Redesigning a nanobody against a Salmonella cytoplasmic protein

The surface this nanobody covers is a patch of strands and loops, where tyrosines, leucines and a valine lie beside polar and charged side chains. It belongs to a cytoplasmic protein from Salmonella enterica, and the sequence may be just one domain. Every structure and binding verdict here comes from computation, not experiment.

Target: MRDIVTFSADNAGPEPDGIKIRPCKYAVAQTGYLVSAAEFEFVPLWRFYCLHCDRPVKLVMAQGQEPAHFMHVDNDLSDIAGTCPFVLKA

Starting nanobody: QVQLQESGGGLVQSGGSLRLSCAASRNILTFDLMGWYRQAPGNQRELVASIDSLGTTLYVDSVKGRFTISRDIAENTVYLQMNSLNPEDTAVYYCKGSLFDRDRRVSYWGKGTQVTVSS

Co-folded model of the target and the binder:
């Protein structure tokens, strides 16, 4: 894979104008363990964090042909846009 | 006060090997996740490999089978063994250690070590 995410970030979500969020396959859980989105059968009551920028991410379960992934959920990502590979400036 | 210091970088010919070391000023078990990142000129810093407190490893596809992350807890050191190097591996390599400070995720970075692979 060219990066750790198998999907395009066409689903940029509800983030502010000029920011595009790309999904990712891996995160670190609140336990400190590396996790793959694909290993979960349901969304646990856990917190997950980005491997690159340490910001919170949420687990999104697979739907149709879209595999499970993590997405940034912070309410202000402007300070990491362009430095985190999963938070792009448009 | 946490400090990470990388070493082992240098100039190597294509097909060669290097071993990077990241010495921590504190017990590396205080980090629940350690990793290596690299940044070539004009690019974003990208993940190369990570190792968690259980010893679980993650490698990006471009280095899988060529690079190995490991740690020596007694020496407070994390290693990156890099084999079959090619010019596309040329970058500054950074060590990162992450932990929770109360309810916040916090990372510490080394200053980096240059790896240059000549064709």
């Amino acid at each position: 894979m060219r990066d750790i995410v198998t999907f395009s970030a066409d689903n940029a979500g509800p983030e502010p104008d000029g920011i595009k969020i790309r999904p990712c396959k891996y995160a670190v859980a609140q336990t400190g363990y590396l996790v793959s989105a694909a290993e979960f059968e349901f969304v646990p009551l856990w917190r997950f964090y980005c491997l690159h920028c340490d910001r919170p991410v949420k687990l999104v379960m697979a739907q149709g042909q879209e595999p499970a992934h993590f997405m940034h959920v912070d309410n202000d990502l402007s300070d990491i846009a362009g430095t985190c590979p999963f938070v792009l400036k448009a | 006060q946490v400090q990470l210091q990388e070493s082992g970088g240098g100039l190597v010919q294509s097909g060669g090997s290097l071993r990077l070391s990241c010495a921590a000023s504190r017990n590396i078990l205080t980090f629940d996740l350690m990793g290596w990142y690299r940044q070539a000129p004009g690019n974003q810093r990208e993940l190369v490999a990570s190792i968690d407190s259980l010893g679980t490893t993650l490698y990006v596809d471009s280095v899988k089978g060529r690079f190995t992350i490991s740690r020596d807890i007694a020496e407070n050191t994390v290693y990156l063994q890099m084999n079959s190097l090619n010019p596309e591996d040329t970058a500054v390599y950074y060590c990162k250690g992450s932990l929770f400070d109360r309810d916040r995720r916090v990372s510490y970075w080394g200053k980096g070590t240059q790896v240059t692979v000549s064709s």

Numbering runs sequentially along each chain, not by an antibody scheme. Each mutant is built on and compared with the working design, the best so far. Edits are always in the binder.

Serine 98, in the binder's CDR3 loop, grazes target Asp54. What does serine 98 to lysine do?

Result: The mutant underperforms in silico and has no reliable pose. Despite the nearby acid, a long lysine may simply not fit.

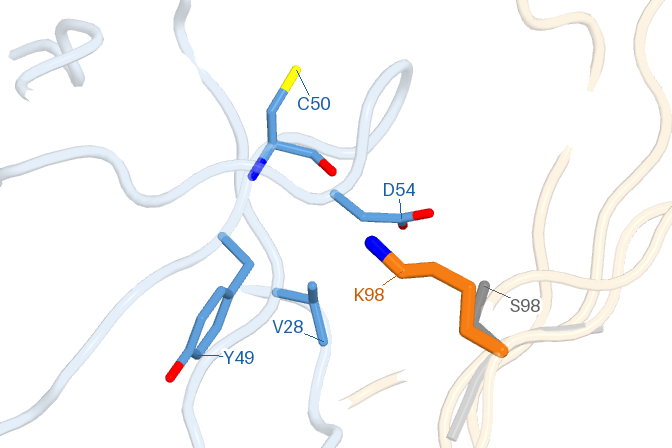
Serine 98 to lysine, overlaid on the earlier pose near target Tyr49 and Asp54, with the old side chain gray, the new orange and the target blue. Throughout, dashed lines are the polar contacts of just the one model drawn; a bond that most other predictions lack is treated as absent in the text.

In CDR2, binder Leu54 rests against target Tyr33. How does leucine 54 to arginine fare?

Result: Predicted affinity rises, and this becomes the working design. Arginine keeps the contact, and its flat, charged tip may suit the aromatic ring.

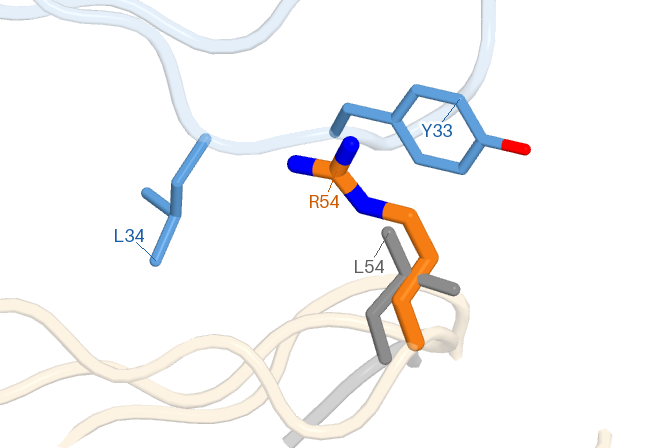
Leucine 54 to arginine, with target Tyr33 and Leu34.

Binder Arg105, in CDR3, lies across target Val28, Tyr49 and Asp54. What comes of arginine 105 to asparagine?

Result: The edit is expected to hurt. Asparagine keeps Tyr49 and hydrogen bonds to the Asp54 backbone but loses Val28. Despite new contacts elsewhere, it may be too short and polar for this patch.

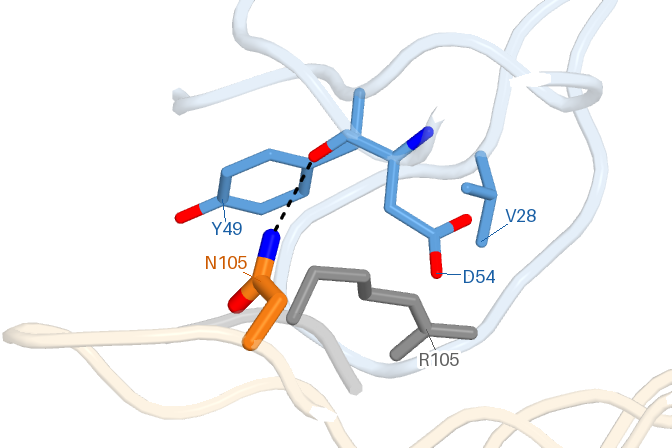
Arginine 105 to asparagine, with target Val28, Tyr49 and Asp54.

Binder Thr57, in CDR2, only brushes target Leu34. Does threonine 57 to serine matter?

Result: It is predicted to be harmless but no gain, and is not kept. Serine makes no lasting contact, so the lost methyl probably contributed little.

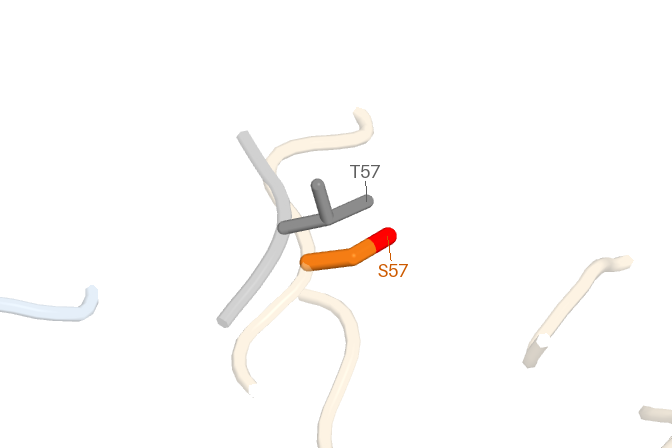
Threonine 57 to serine, with no target residue near enough to draw.

What about arginine 105 to leucine, at the binder position spanning target Val28, Tyr49 and Asp54?

Result: This mutant outperforms the working design in silico and replaces it. Leucine packs against Tyr49 and Asp54. Binder Phe100 gains target Val28 and Ala29, and the backbone of binder Asp103 hydrogen bonds to Tyr49. A compact hydrophobic residue may let the loop settle closer.

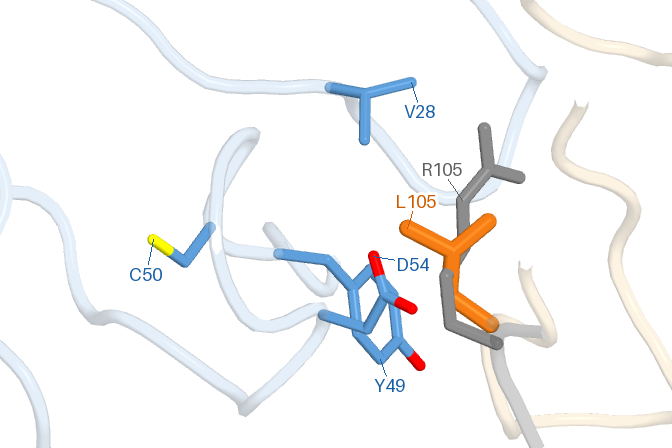
Arginine 105 to leucine, with target Val28, Tyr49 and Asp54.

Binder Asp52, in CDR2, touches target Tyr33 and Leu34 and hydrogen bonds to the Leu34 backbone. What happens with aspartate 52 to glutamate?

Result: Predicted affinity falls. The packing survives but the hydrogen bond goes, probably because the extra carbon misplaces the carboxylate.

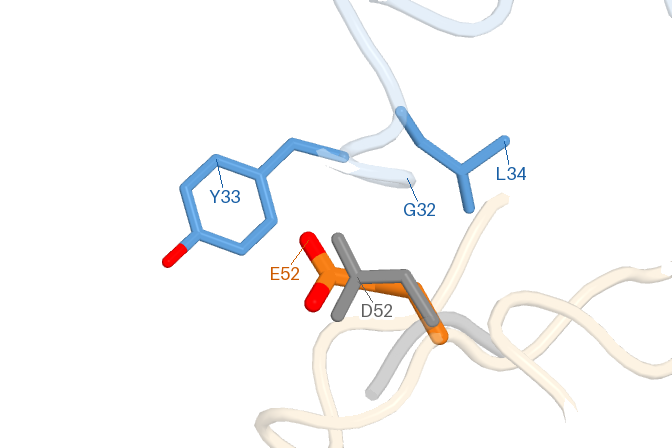
Aspartate 52 to glutamate, with target Tyr33 and Leu34.

Binder Arg54 leans on target Tyr33. How does arginine 54 to phenylalanine compare?

Result: It underperforms in silico. Phenylalanine still meets Tyr33, which suggests that a second ring cannot replace arginine's reach or charge.

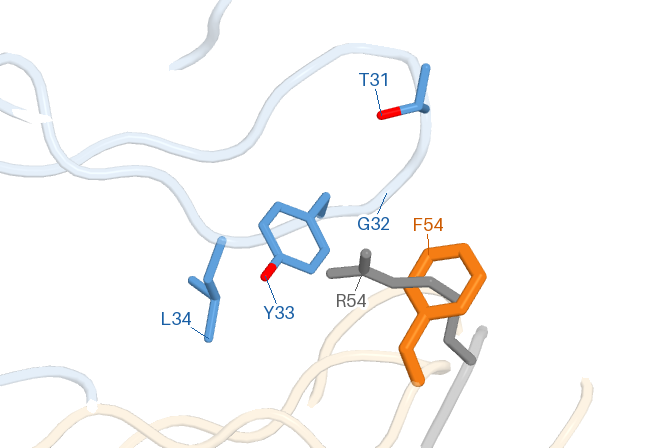
Arginine 54 to phenylalanine, with target Tyr33 and Leu34.

In CDR3, binder Lys96 forms a salt bridge with target Asp54 and a hydrogen bond to the target's Leu51 backbone. What follows from lysine 96 to glutamate?

Result: Predicted affinity falls sharply, with no dependable pose. Glutamate would face a like charge and cannot donate the hydrogen bond, a likely double penalty.

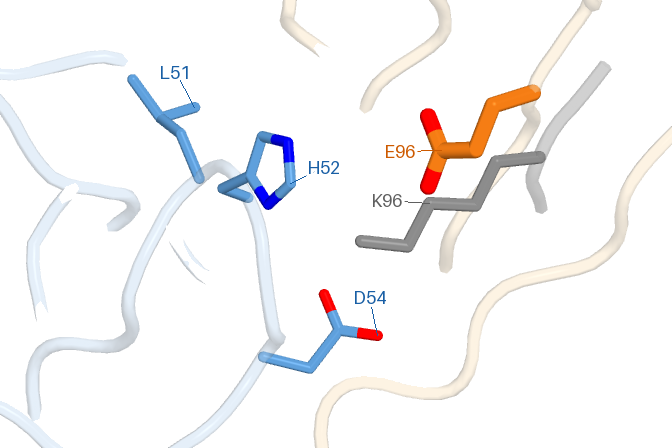
Lysine 96 to glutamate, with target Leu51, His52 and Asp54.

Binder Leu33, in CDR1, nestles against target Val28 and Leu34. What is the effect of leucine 33 to methionine?

Result: The edit is predicted to be very harmful. Methionine keeps Leu34 but trades Val28 for target Leu51. Leucine's branched shape may be what lets it bridge both original partners.

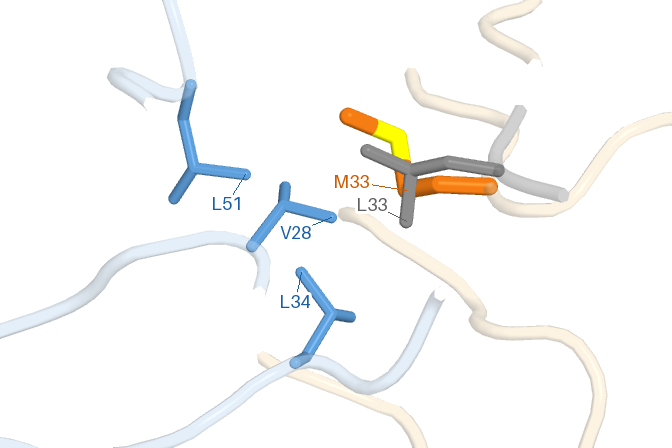
Leucine 33 to methionine, with target Val28, Leu34 and Leu51.

Binder Leu58, in CDR2, contacts target Tyr26 and Leu34. Binder Asp103, in CDR3, touches target Arg47 and bonds through its backbone to Tyr49. How do leucine 58 to asparagine and aspartate 103 to serine fare together?

Result: The pair badly underperforms in silico, and its pose is uncertain. Lost hydrophobic packing, a lost acid beside Arg47, or both could be responsible.

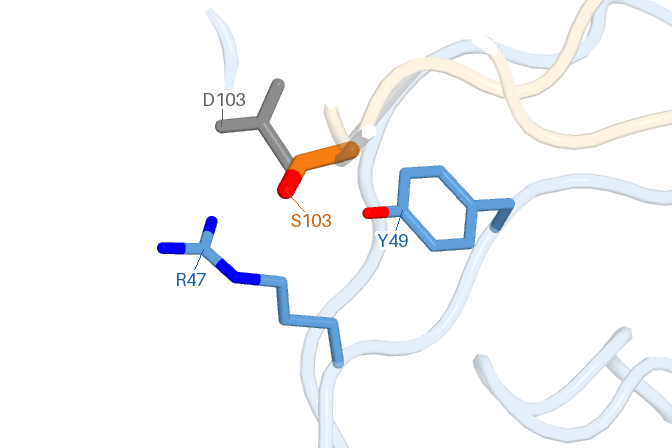
Aspartate 103 to serine, with target Arg47 and Tyr49.

In CDR2, binder Ser53 skims target Gly32, while binder Arg54 sits on Tyr33. What do serine 53 to glycine and arginine 54 to serine do?

Result: Together they are expected to hurt. Glycine has no stable contact, though the new serine still reaches Tyr33. A looser loop or thinner coverage of the ring could explain it.

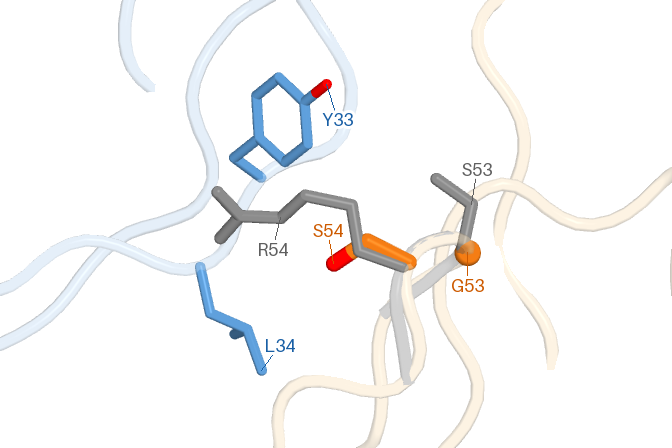
Arginine 54 to serine and serine 53 to glycine, with target Tyr33 and Leu34.

And arginine 54 to asparagine, at the same binder position against target Tyr33?

Result: Predicted affinity falls. Asparagine both packs and hydrogen bonds with Tyr33, while binder Phe100 loses target Ala29. The added bond apparently does not make up for arginine's length or charge.

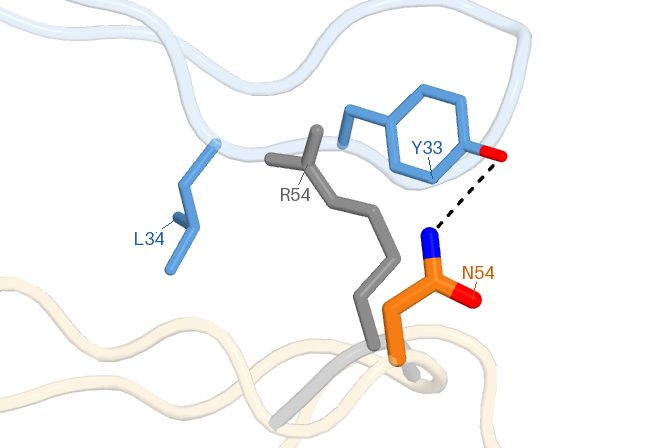
Arginine 54 to asparagine, with target Tyr33 and Leu34.

Binder Asp52 bonds to the target's Leu34 backbone, and binder Lys96 to target Asp54 and the Leu51 backbone. What comes of aspartate 52 to valine with lysine 96 to glutamine?

Result: The combination is predicted to be very harmful, and no trustworthy pose emerges. Valine's side chain cannot hydrogen bond and glutamine cannot form a salt bridge, though their shares of the loss are unknown.

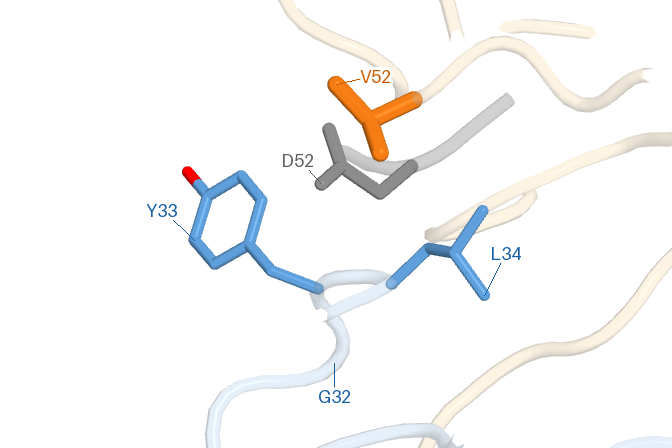
Aspartate 52 to valine, with target Tyr33 and Leu34.

Binder Phe31, in CDR1, has no persistent target contact, while binder Phe100, in CDR3, covers target Val28, Ala29, Gln30, Gly32 and Tyr49. How does phenylalanine 31 to leucine with phenylalanine 100 to isoleucine turn out?

Result: Predicted affinity rises, and both edits join the working design. Leu31 stays off the target, and Ile100 touches only Gln30 and Tyr49. However, binder Arg54 and Lys96 gain hydrogen bonds to the backbones of target Leu34 and His52, respectively. Less bulk may allow closer seating, but neither edit can be credited alone.

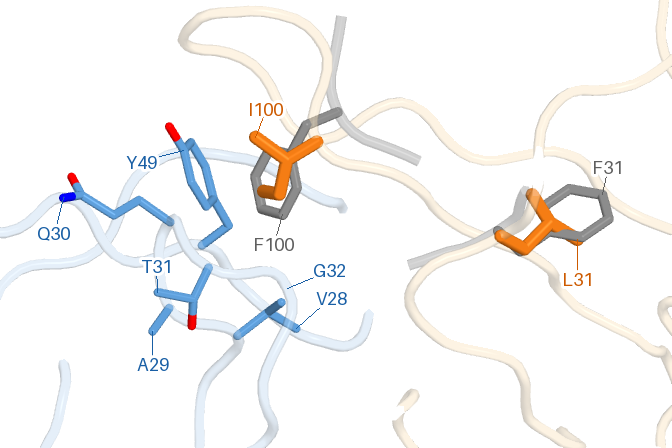
Phenylalanine 100 to isoleucine and phenylalanine 31 to leucine, with target Val28, Gln30 and Tyr49.

Binder Ile51, in CDR2, lightly touches target Leu34. What does isoleucine 51 to valine change?

Result: Predicted affinity holds about steady, and the working design stays. Valine makes the same faint contact, so this side chain seems peripheral.

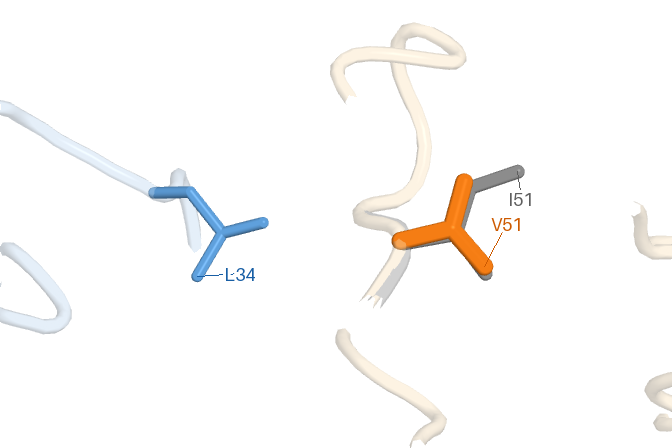
Isoleucine 51 to valine, with target Leu34.

Binder Asp32, in CDR1, rests on target Gly32, and binder Leu105 on target Val28, Tyr49 and Asp54. What happens with aspartate 32 to histidine and leucine 105 to tyrosine?

Result: The pair is expected to hurt considerably. Histidine only grazes target Thr31 and Gly32. Tyrosine keeps leucine's partners and hydrogen bonds to Asp54, but binder Ile100 and Asp103 lose Tyr49, and Lys96 loses its bond to target His52. Either ring might be displacing CDR3.

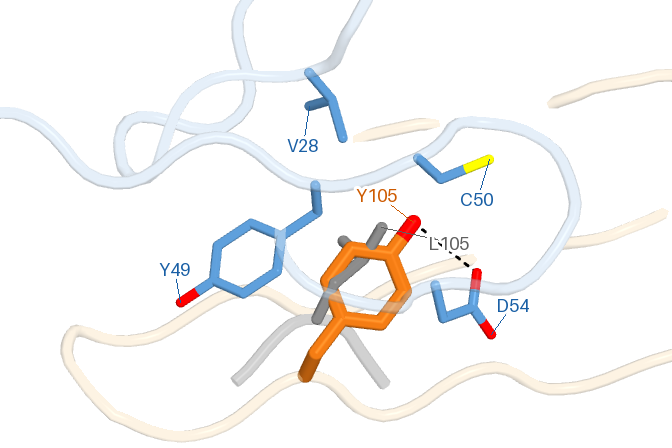
Leucine 105 to tyrosine, with target Val28, Tyr49 and Asp54.

Binder Asp52 packs against target Tyr33 and Leu34 and bonds to the latter's backbone. How does aspartate 52 to threonine do?

Result: Predicted affinity falls steeply, and the pose becomes unreliable. Given the glutamate outcome, this site seems to need both aspartate's carboxylate and its length.

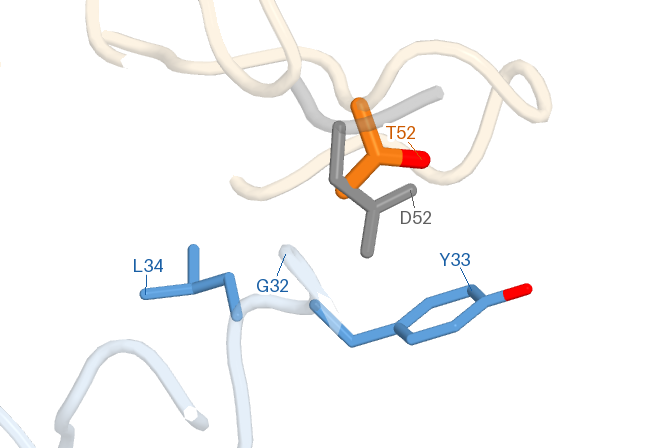
Aspartate 52 to threonine, with target Tyr33 and Leu34.

What about leucine 33 to phenylalanine, where the binder meets target Val28 and Leu34?

Result: The mutant underperforms in silico. The ring keeps Val28 and reaches target Leu51 but loses Leu34. Like methionine, it holds only one of leucine's partners, which probably explains the loss.

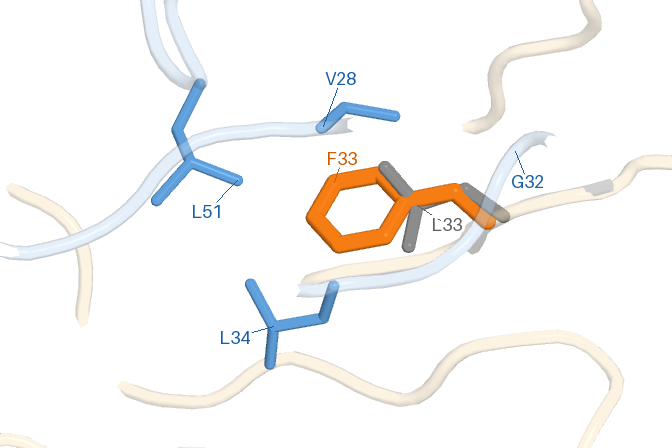
Leucine 33 to phenylalanine, with target Val28, Leu34 and Leu51.

Binder Leu58 now packs against target Tyr26, and binder Asp103 meets target Arg47 and Tyr49. What do leucine 58 to phenylalanine and aspartate 103 to glycine yield?

Result: The pair is predicted to be harmful. Phenylalanine adds target Leu34 and Val35, while glycine keeps the backbone bond to Tyr49 but loses Arg47. That loss, extra flexibility or an ill-fitting ring could each be the cause.

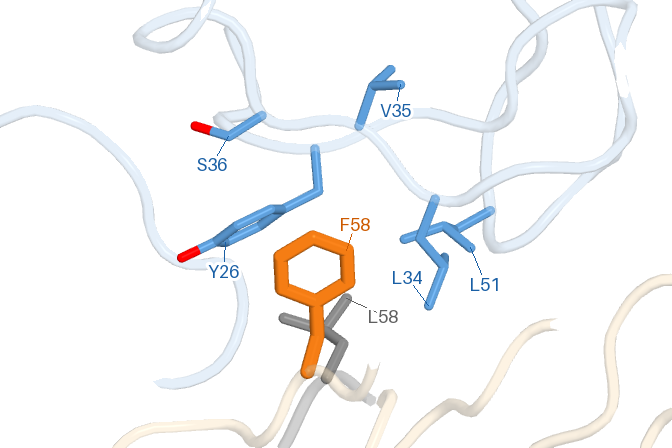
Leucine 58 to phenylalanine, with target Tyr26, Leu34 and Val35.

The best design overall carries leucine 54 to arginine, arginine 105 to leucine, phenylalanine 31 to leucine and phenylalanine 100 to isoleucine. It far outperforms the starting nanobody in silico, with a confidently modelled interface.

Final nanobody: QVQLQESGGGLVQSGGSLRLSCAASRNILTLDLMGWYRQAPGNQRELVASIDSRGTTLYVDSVKGRFTISRDIAENTVYLQMNSLNPEDTAVYYCKGSLIDRDRLVSYWGKGTQVTVSS

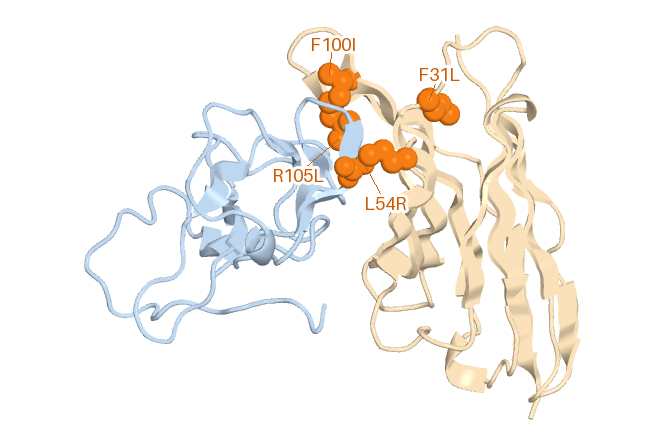
The final complex, with the target pale blue, the binder pale orange and the changed side chains as orange spheres.

The predictions favor two polar anchors on the binder: Asp52 against the target's Leu34 backbone, and Lys96 against target Asp54 and the Leu51 and His52 backbone. Around them, they favor leucine at binder position 33 to bridge target Val28 and Leu34, leucine at 105 against target Tyr49, and arginine at 54 over target Tyr33. Binder Leu31 and Ile100 are supported only as a pair, and Asp32, Leu58 and Asp103 were changed only in combinations that did worse. Framework Tyr37 and Gln44 also bond to the target backbone but remain untested.

The predictions argue against replacing either anchor, reshaping binder Leu33 or putting lysine at binder position 98, while trimming positions 51 or 57 makes little difference. On this surface, an extra contact or hydrogen bond is no guarantee of higher predicted affinity.